# A nanobody against a bacterial C-terminal sorting domain

The binder covers one face of a β-sheet, along with an adjoining loop, on a bacterial secretion system C-terminal sorting domain-containing protein. The surface mixes aromatic and aliphatic side chains with polar groups. All structures and binding effects here are computed, and none is measured in the laboratory.

Target sequence: MEKIYDALLAGDPSDAVVASEYILGSAYPNPFNPETSLTLALPQTARADVIVYNAMGRQVAVLNQGILPAGQHNLVFNGSNLSSGVYFVTAQIAGQTSQVQKIVLMK

Starting nanobody: QVQLQESGGGLVQAGGSLRLSCAASGSSSNFALMGWYRQAPGKQRELVAAIFLVGMALYANSVKGRFTISRDNAANTVYLQMNSLKPEDTAVYYCNVIRFEDISDNSEYWGQGTQVTVSS

Predicted starting complex, target first:
């Protein structure tokens, strides 16, 4: 752990933190109609649960639930059968990284 | 314009408890999501907990069972009850709120942060 921190302090700051930073990128397009994509970057194989909720907290989609290999993954959310409005993409990655982002469906 | 006022941080022994509060003022808005993030030195800011208008809550796995988020919608206030605190919970805790409307970029607001320090 400390050796990884030392490498980060001395090494290349342009990449994700070597100490296992897991990143779910911003949805693009946003606002979207009816489809948007998110890139999930995994420095190593890990469980990634990526779930979409509406503004009232009701689950409306599961973009991934389970283990994904290391690398970049494209996750697609299609809102064709949903109402225009605000949605929240939530992510629990490797059991330690938690994220929420707001996305807007404009049909 | 929304202003966020955080309170309740401080220094506490491991195993202790703190309750954070964040009151939103400056606009009569309902917020779709209210929550708490934290940032420790040298680390990325991470979600701790978030709560939807109807009370459904999301938690980081590292705090489940120890922290409880709640909100008072009439007061536009969100709370974080933090129990069984560990030195690893030491961080600046930031309040975050997200409005329903998104015609403009200004639907998300952040507090200034409150320090929580857990001594071993």
């Amino acid at each position: 752990m400390e050796k990884i921190y030392d490498a980060l302090l001395a090494g290349d700051p342009s990449d994700a933190v070597v100490a296992s930073e897991y990143i779910l990128g911003s949805a693009y397009p946003n606002p979207f109609n009816p489809e948007t994509s998110l890139t999930l970057a995994l420095p190593q194989t890990a469980r990634a649960d990526v779930i979409v909720y509406n503004a009232m907290g009701r689950q409306v989609a599961v973009l991934n639930q389970g283990i994904l290999p290391a690398g970049q993954h494209n996750l697609v959310f299609n809102g064709s059968n949903l109402s225009s409005g605000v949605y929240f993409v939530t992510a629990q990655i490797a059991g330690q990284t938690s994220q929420v982002q707001k996305i807007v469906l404009m049909k | 314009q929304v202003q966020l006022q955080e309170s309740g941080g401080g220094l506490v022994q491991a195993g202790g408890s703190l309750r954070l509060s964040c009151a939103a003022s400056g606009s009569s808005s309902n917020f779709a999501l209210m929550g708490w993030y934290r940032q420790a030195p040298g680390k990325q800011r991470e979600l701790v907990a978030a709560i939807f208008l109807v009370g459904m809550a999301l938690y980081a796995n590292s705090v489940k069972g120890r922290f409880t988020i709640s909100r008072d919608n009439a007061a536009n206030t969100v709370y974080l009850q933090m129990n069984s605190l560990k030195p690893e919970d030491t961080a600046v805790y930031y309040c975050n709120v997200i409005r329903f409307e998104d015609i403009s970029d200004n639907s998300e607001y952040w507090g200034q942060g409150t320090q929580v320090t857990v001594s071993s």

Numbering runs sequentially along each chain, with no antibody scheme. Target residues are always labelled as such, and all others belong to the binder. Each candidate carries one or two swaps and is compared with the reference, the best design up to that point.

## CDR2 and the target's loop

Of the starting design and the Leu58→Arg + Glu101→Asp candidate, the better predicted binder is the starting design, by far. Leu58 in CDR2 rests on target Tyr53 and Thr90, while Glu101 in CDR3 only grazes target Lys102. The candidate has no reliable pose. Putting a charge on a hydrophobic contact is a plausible cause, though the two swaps cannot be separated.

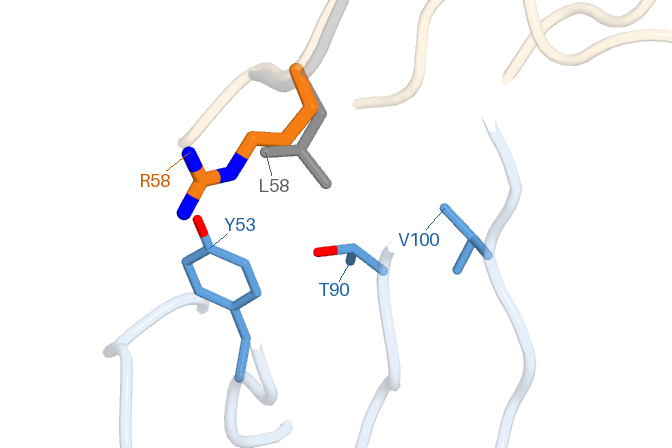
Leu58→Arg laid onto the reference pose near target Tyr53, Thr90 and Val100, with the old side chain gray, the new one orange and target residues blue. These views use one predicted model apiece and draw its polar contacts as dashes; the text counts only contacts that most of the models share.

Here's what Phe52→Thr does to this binder: it sharply lowers predicted affinity. The Phe52 ring lies against target Tyr53, Met56, Gly57 and Phe88, bridging sheet and loop. With threonine, no convincing complex emerges. The small, polar side chain probably cannot fill that space.

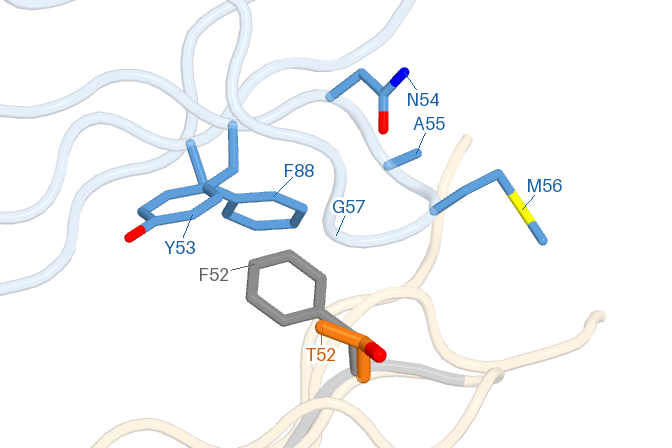
Phe52→Thr laid onto the reference pose, with target Tyr53, Met56, Gly57 and Phe88.

The modelled grip of the Val54→Asn candidate on the target tightens. Val54 simply leans on target Met56. Asn54 touches target Met56 and Gly57, and hydrogen-bonds to that methionine's backbone through both its own backbone and its side chain. An amide seems well suited to the loop's exposed peptide groups. Elsewhere, Ala32 gains target Ala55, Leu53 gains target Met56 and Glu46 gains target Thr97, while a few other contacts lapse. This candidate becomes the reference.

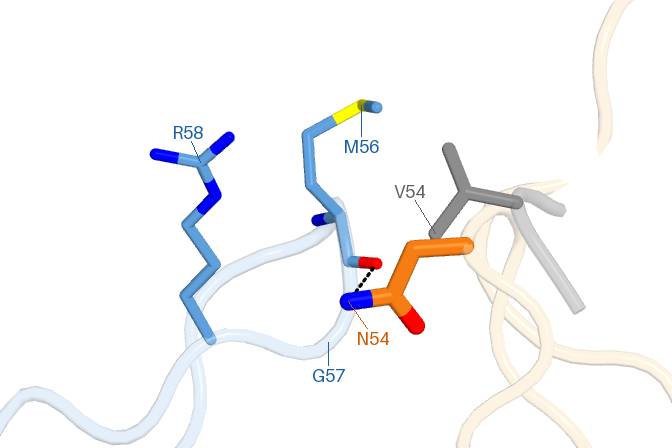
Val54→Asn beside target Met56, Gly57 and Arg58.

Between the reference and Ala32→Leu + Phe52→Trp, the prediction heavily favors the reference. Ala32 in CDR1 sits against target Ala55 and Phe88, and Phe52 shares that same phenylalanine. Both swaps add bulk, and the candidate cannot be placed with confidence. Crowding is a likely explanation, from either swap or both.

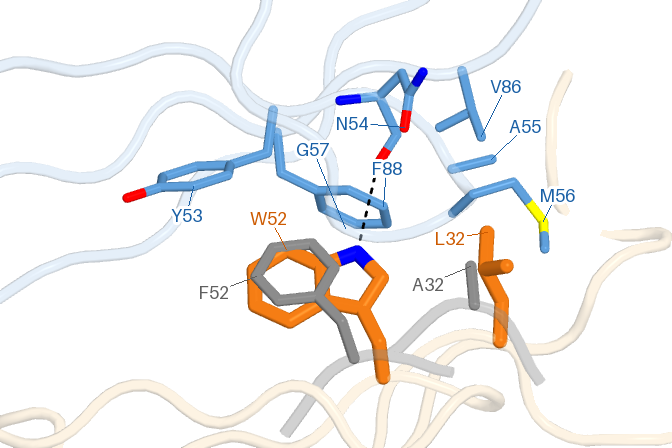
Ala32→Leu + Phe52→Trp, with target Tyr53, Ala55, Met56 and Phe88.

Asn54→Asp + Tyr59→Arg brings a large drop in computed affinity. Asp54 still touches target Met56 but loses the hydrogen bonds that asparagine makes, perhaps because a carboxylate has no hydrogen to donate. Tyr59 bonds through its backbone to target Gln92, whereas Arg59 only brushes target Gln92 and Ser98. Two polar anchors disappear together, so neither swap takes the blame alone.

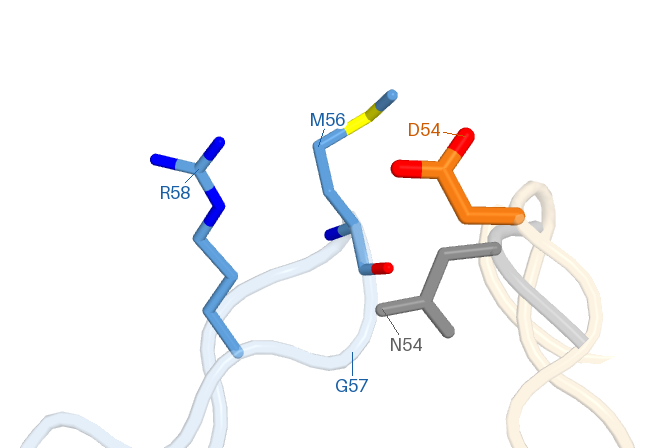
Asn54→Asp next to target Met56, Gly57 and Arg58.

With Asn54→Lys + Asp105→Ser, the predicted grip loosens. Lys54 keeps none of asparagine's hold on target Met56 and Gly57, and the binder adopts a different pose. Position 105 makes no steady contact before or after. Lysine can donate hydrogen bonds, but may be too long and flexible to replace the short amide here.

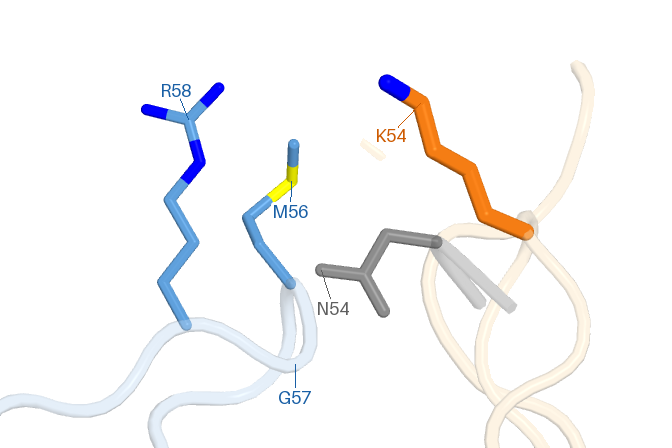
Asn54→Lys, with target Met56, Gly57 and Arg58.

## Position 104 in CDR3

Of the reference and the Ser104→Thr candidate, neither is predicted to be clearly the better binder. Neither serine nor threonine touches the target consistently, so the extra methyl group apparently has little to act on. The reference keeps Ser104.

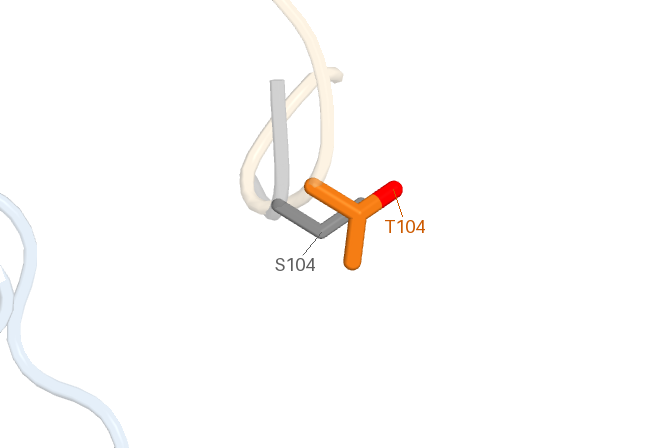
Ser104→Thr with the old binder laid onto the new pose, and no target residue close enough to draw.

## Hydrophobic contacts of CDR2 and CDR3

Here's what Leu53→Phe + Leu58→Trp does in the model: it greatly lowers affinity. In the reference, Leu53 meets target Met56 and Leu58 meets target Thr90. With two aromatic rings in their place, no dependable pose is found. Both positions stay hydrophobic, which suggests that size or shape is the difficulty.

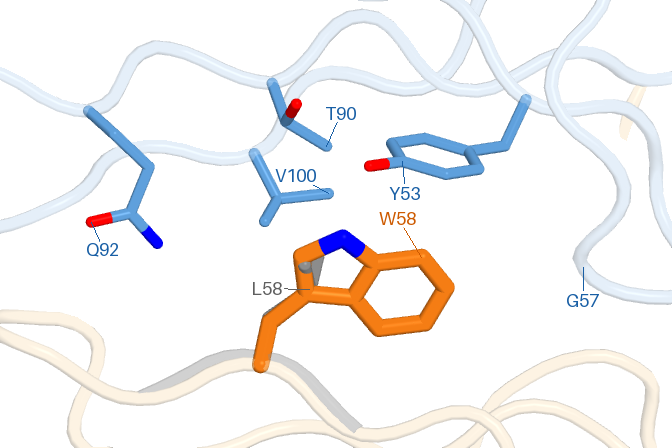
Leu58→Trp laid onto the reference pose, near target Tyr53, Thr90, Gln92 and Val100.

The expected grip of Leu53→Thr + Leu58→Tyr is also far looser. The same two leucines give up their contacts with target Met56 and Thr90, and the binder's placement becomes uncertain. Position 53 shrinks this time, while position 58 again receives a ring. That hints at limited room over target Thr90, without isolating the cause.

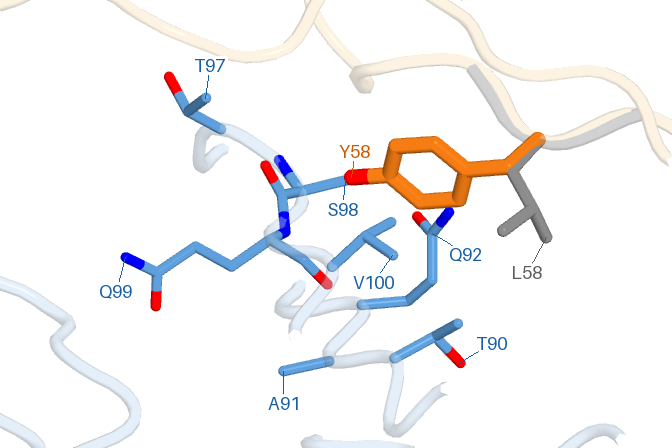
Leu58→Tyr laid onto the reference pose, beside target Thr90, Gln92, Ser98 and Val100.

Against Phe52→Glu + Phe100→Ile, the reference is much the better predicted binder. The candidate removes the ring between target Tyr53, Met56, Gly57 and Phe88, as well as the CDR3 ring on target Ala55, and yields no trustworthy pose. Burying a carboxylate at position 52 is probably costly. Since threonine there is enough for a large loss, this result says little about Ile100.

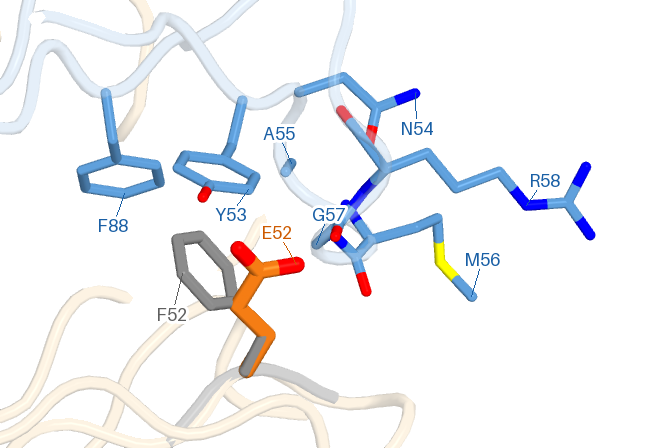
Phe52→Glu laid onto the reference pose, among target Tyr53, Met56, Gly57 and Phe88.

Leu53→Ile + Ile103→Pro raises predicted affinity. Ile53 keeps leucine's contact with target Met56, while Pro103 only skims target Val104, on which Ile103 rests more fully. Framework Asn61 regains target Gly95, and Glu46 leaves target Thr97. These contacts do not explain the gain. Branched isoleucine and cyclic proline both restrict the backbone and might steady their loops, but neither is tested alone. Both carry forward into the new reference.

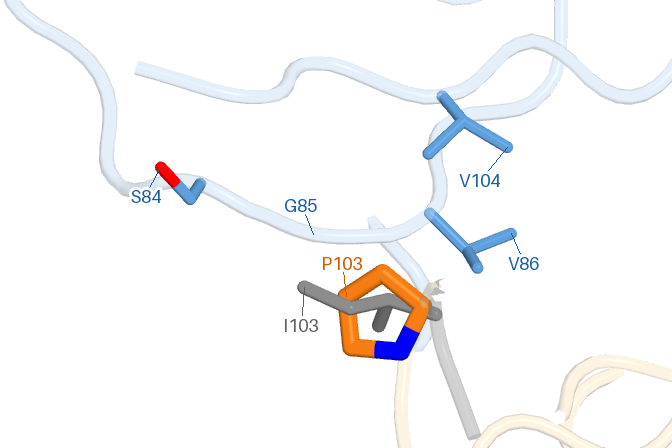
Ile103→Pro near target Ser84, Gly85, Val86 and Val104.

## CDR2 over target Tyr53 and Thr90

The computed grip of Met56→Lys + Leu58→Asn loosens. Lys56 still lies against target Tyr53, as methionine does, presumably using its hydrocarbon stem. Asn58 hardly reaches target Thr90, where leucine sits firmly. A new hydrogen bond from the Tyr59 backbone to target Ser98 does not make up the difference. Weaker packing at position 58 is the visible loss, although the added charge may also matter.

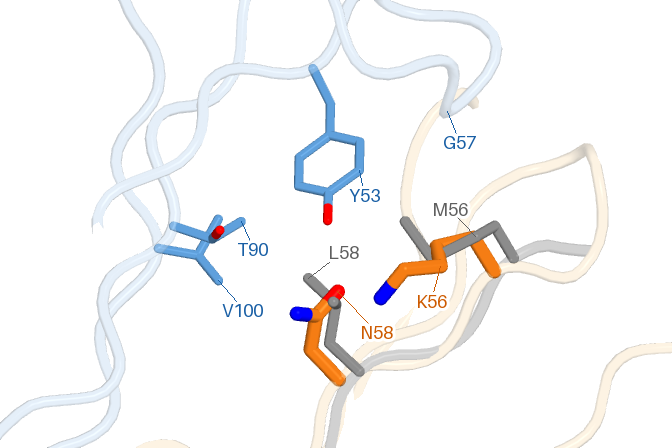
Met56→Lys + Leu58→Asn, with target Tyr53, Gly57, Thr90 and Val100.

Of the reference and Ile53→Glu + Leu58→Asn, the reference is predicted to bind far better. Hydrophobic contacts with target Met56 and Thr90 are both handed to polar side chains, and no clear pose survives. The previous candidate retains a pose with Asn58, so a charge beside target Met56 probably adds to the damage.

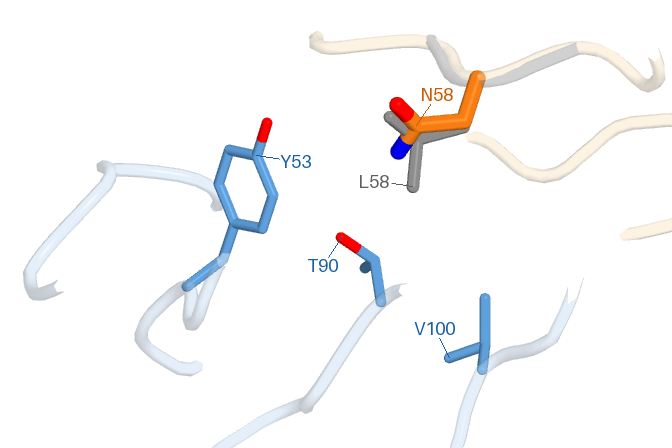
Leu58→Asn laid onto the reference pose, near target Tyr53, Thr90 and Val100.

Here's what Leu58→Asn + Asp105→Ser does: it lowers modelled affinity. Leucine's packing on target Thr90 gives way to glancing contacts with target Thr90 and Gln92. Ser105 grazes target Lys102, where aspartate has no steady partner, and the pose shifts. Asn58 loses ground alongside three different companion swaps, which suggests that the position needs a hydrophobic side chain.

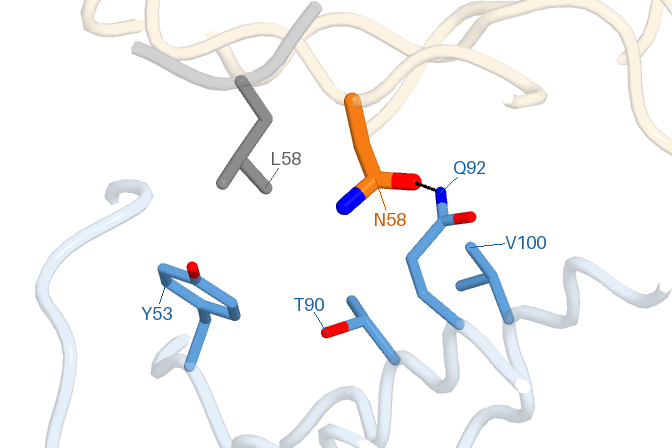
Leu58→Asn beside target Tyr53, Thr90, Gln92 and Val100.

## Contacts around target Phe88

For Phe52→Met + Asn54→Asp, the predicted grip loosens greatly. The reference uses Phe52 to span target Tyr53, Met56, Gly57 and Phe88, and Asn54 to bond to the backbone of target Met56. The candidate has no credible pose. Methionine is hydrophobic but lacks a flat ring, and aspartate lacks the amide donor, so either could be responsible.

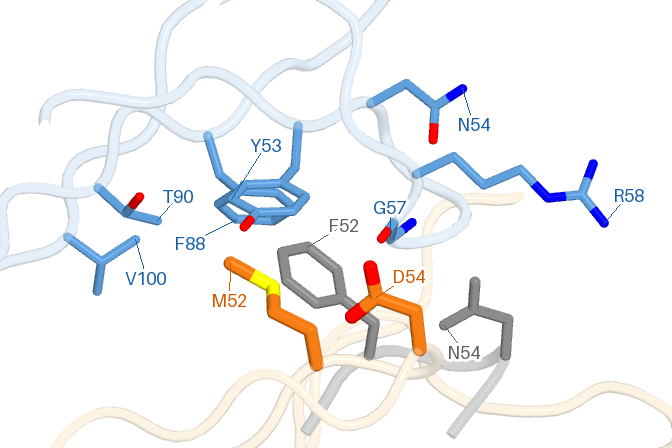
Phe52→Met + Asn54→Asp laid onto the reference pose, with target Tyr53, Gly57, Arg58 and Phe88.

Between the reference and Ile98→Arg + Phe100→His, the computation strongly prefers the reference. Ile98 covers target Phe88 and Phe100 covers target Ala55. Both replacements are more polar, and the binding geometry is left unresolved. Arginine would also bring positive charge near target Lys102, a possible further penalty.

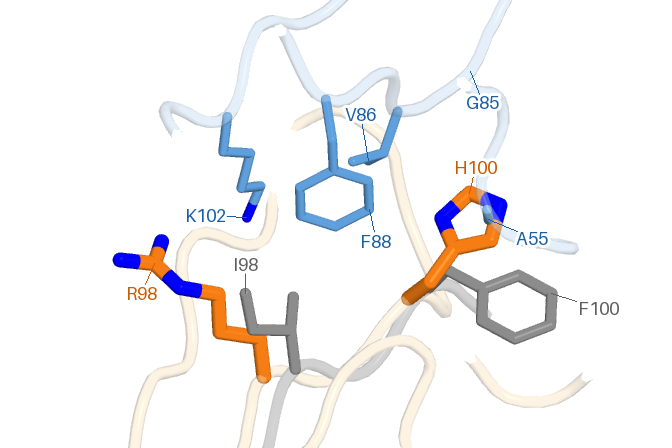
Ile98→Arg + Phe100→His, with target Ala55, Val86, Phe88 and Lys102.

Asn30→Arg + Ile98→Tyr increases expected affinity. Position 30 has no steady target contact with either residue. Tyr98 keeps isoleucine's contact with target Phe88 and also lies against target Lys102, and a ring suits both an aromatic neighbor and a lysine stem. Nearby, Glu101 now touches target Ala55 and hydrogen-bonds to the backbone of target Val86, while the Asp102 backbone bonds to target Lys102. Asn61 loses target Gly95. The contacts point to tyrosine, but an indirect role for Arg30 remains possible. This candidate becomes the reference.

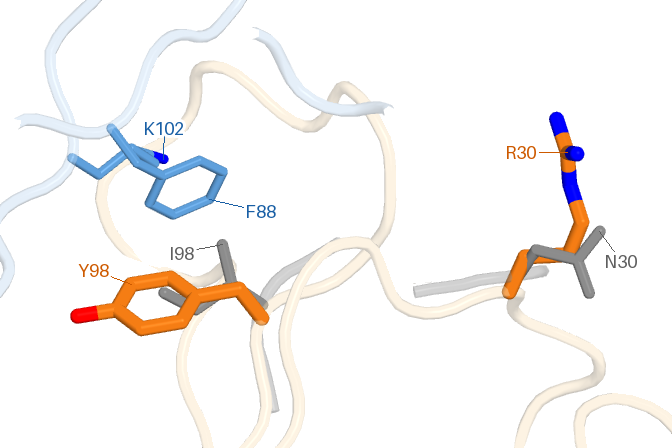
Asn30→Arg + Ile98→Tyr, with target Phe88 and Lys102.

## The interface as a whole

The best design overall carries Asn30→Arg + Leu53→Ile + Val54→Asn + Ile98→Tyr + Ile103→Pro. It is predicted to bind far better than the starting nanobody, with a confidently modelled interface.

Final sequence: QVQLQESGGGLVQAGGSLRLSCAASGSSSRFALMGWYRQAPGKQRELVAAIFINGMALYANSVKGRFTISRDNAANTVYLQMNSLKPEDTAVYYCNVYRFEDPSDNSEYWGQGTQVTVSS

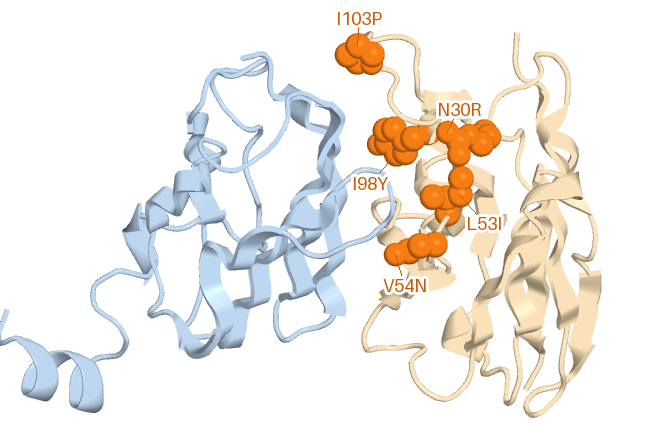
The final complex, with the target pale blue, the binder pale orange and side chains that differ from the start as orange spheres.

The predictions favor a closely fitted hydrophobic center around target Tyr53 and Phe88. Phenylalanine at binder position 52 spans both, with Ala32, Leu33 and Tyr98 also covering target Phe88. Leucine at 58 suits target Tyr53 and Thr90, an aliphatic residue at 53 suits target Met56, and Phe100 lies over target Ala55 and Met56.

Around that center, they favor well-placed hydrogen bonds. Asparagine at 54 engages the backbone of target Met56 and Gly57, and the Tyr59 backbone meets target Gln92. In CDR3, Glu101 reaches the backbone of target Val86, while Ser107 and the backbones of Asp102 and Ser104 bond to target Lys102.

The clearest thing to avoid is losing the ring at 52. On the evidence of paired swaps, the predictions also disfavor extra bulk at 32 and 52, polar or aromatic replacements at 58, and charge at 53, 54 or 98.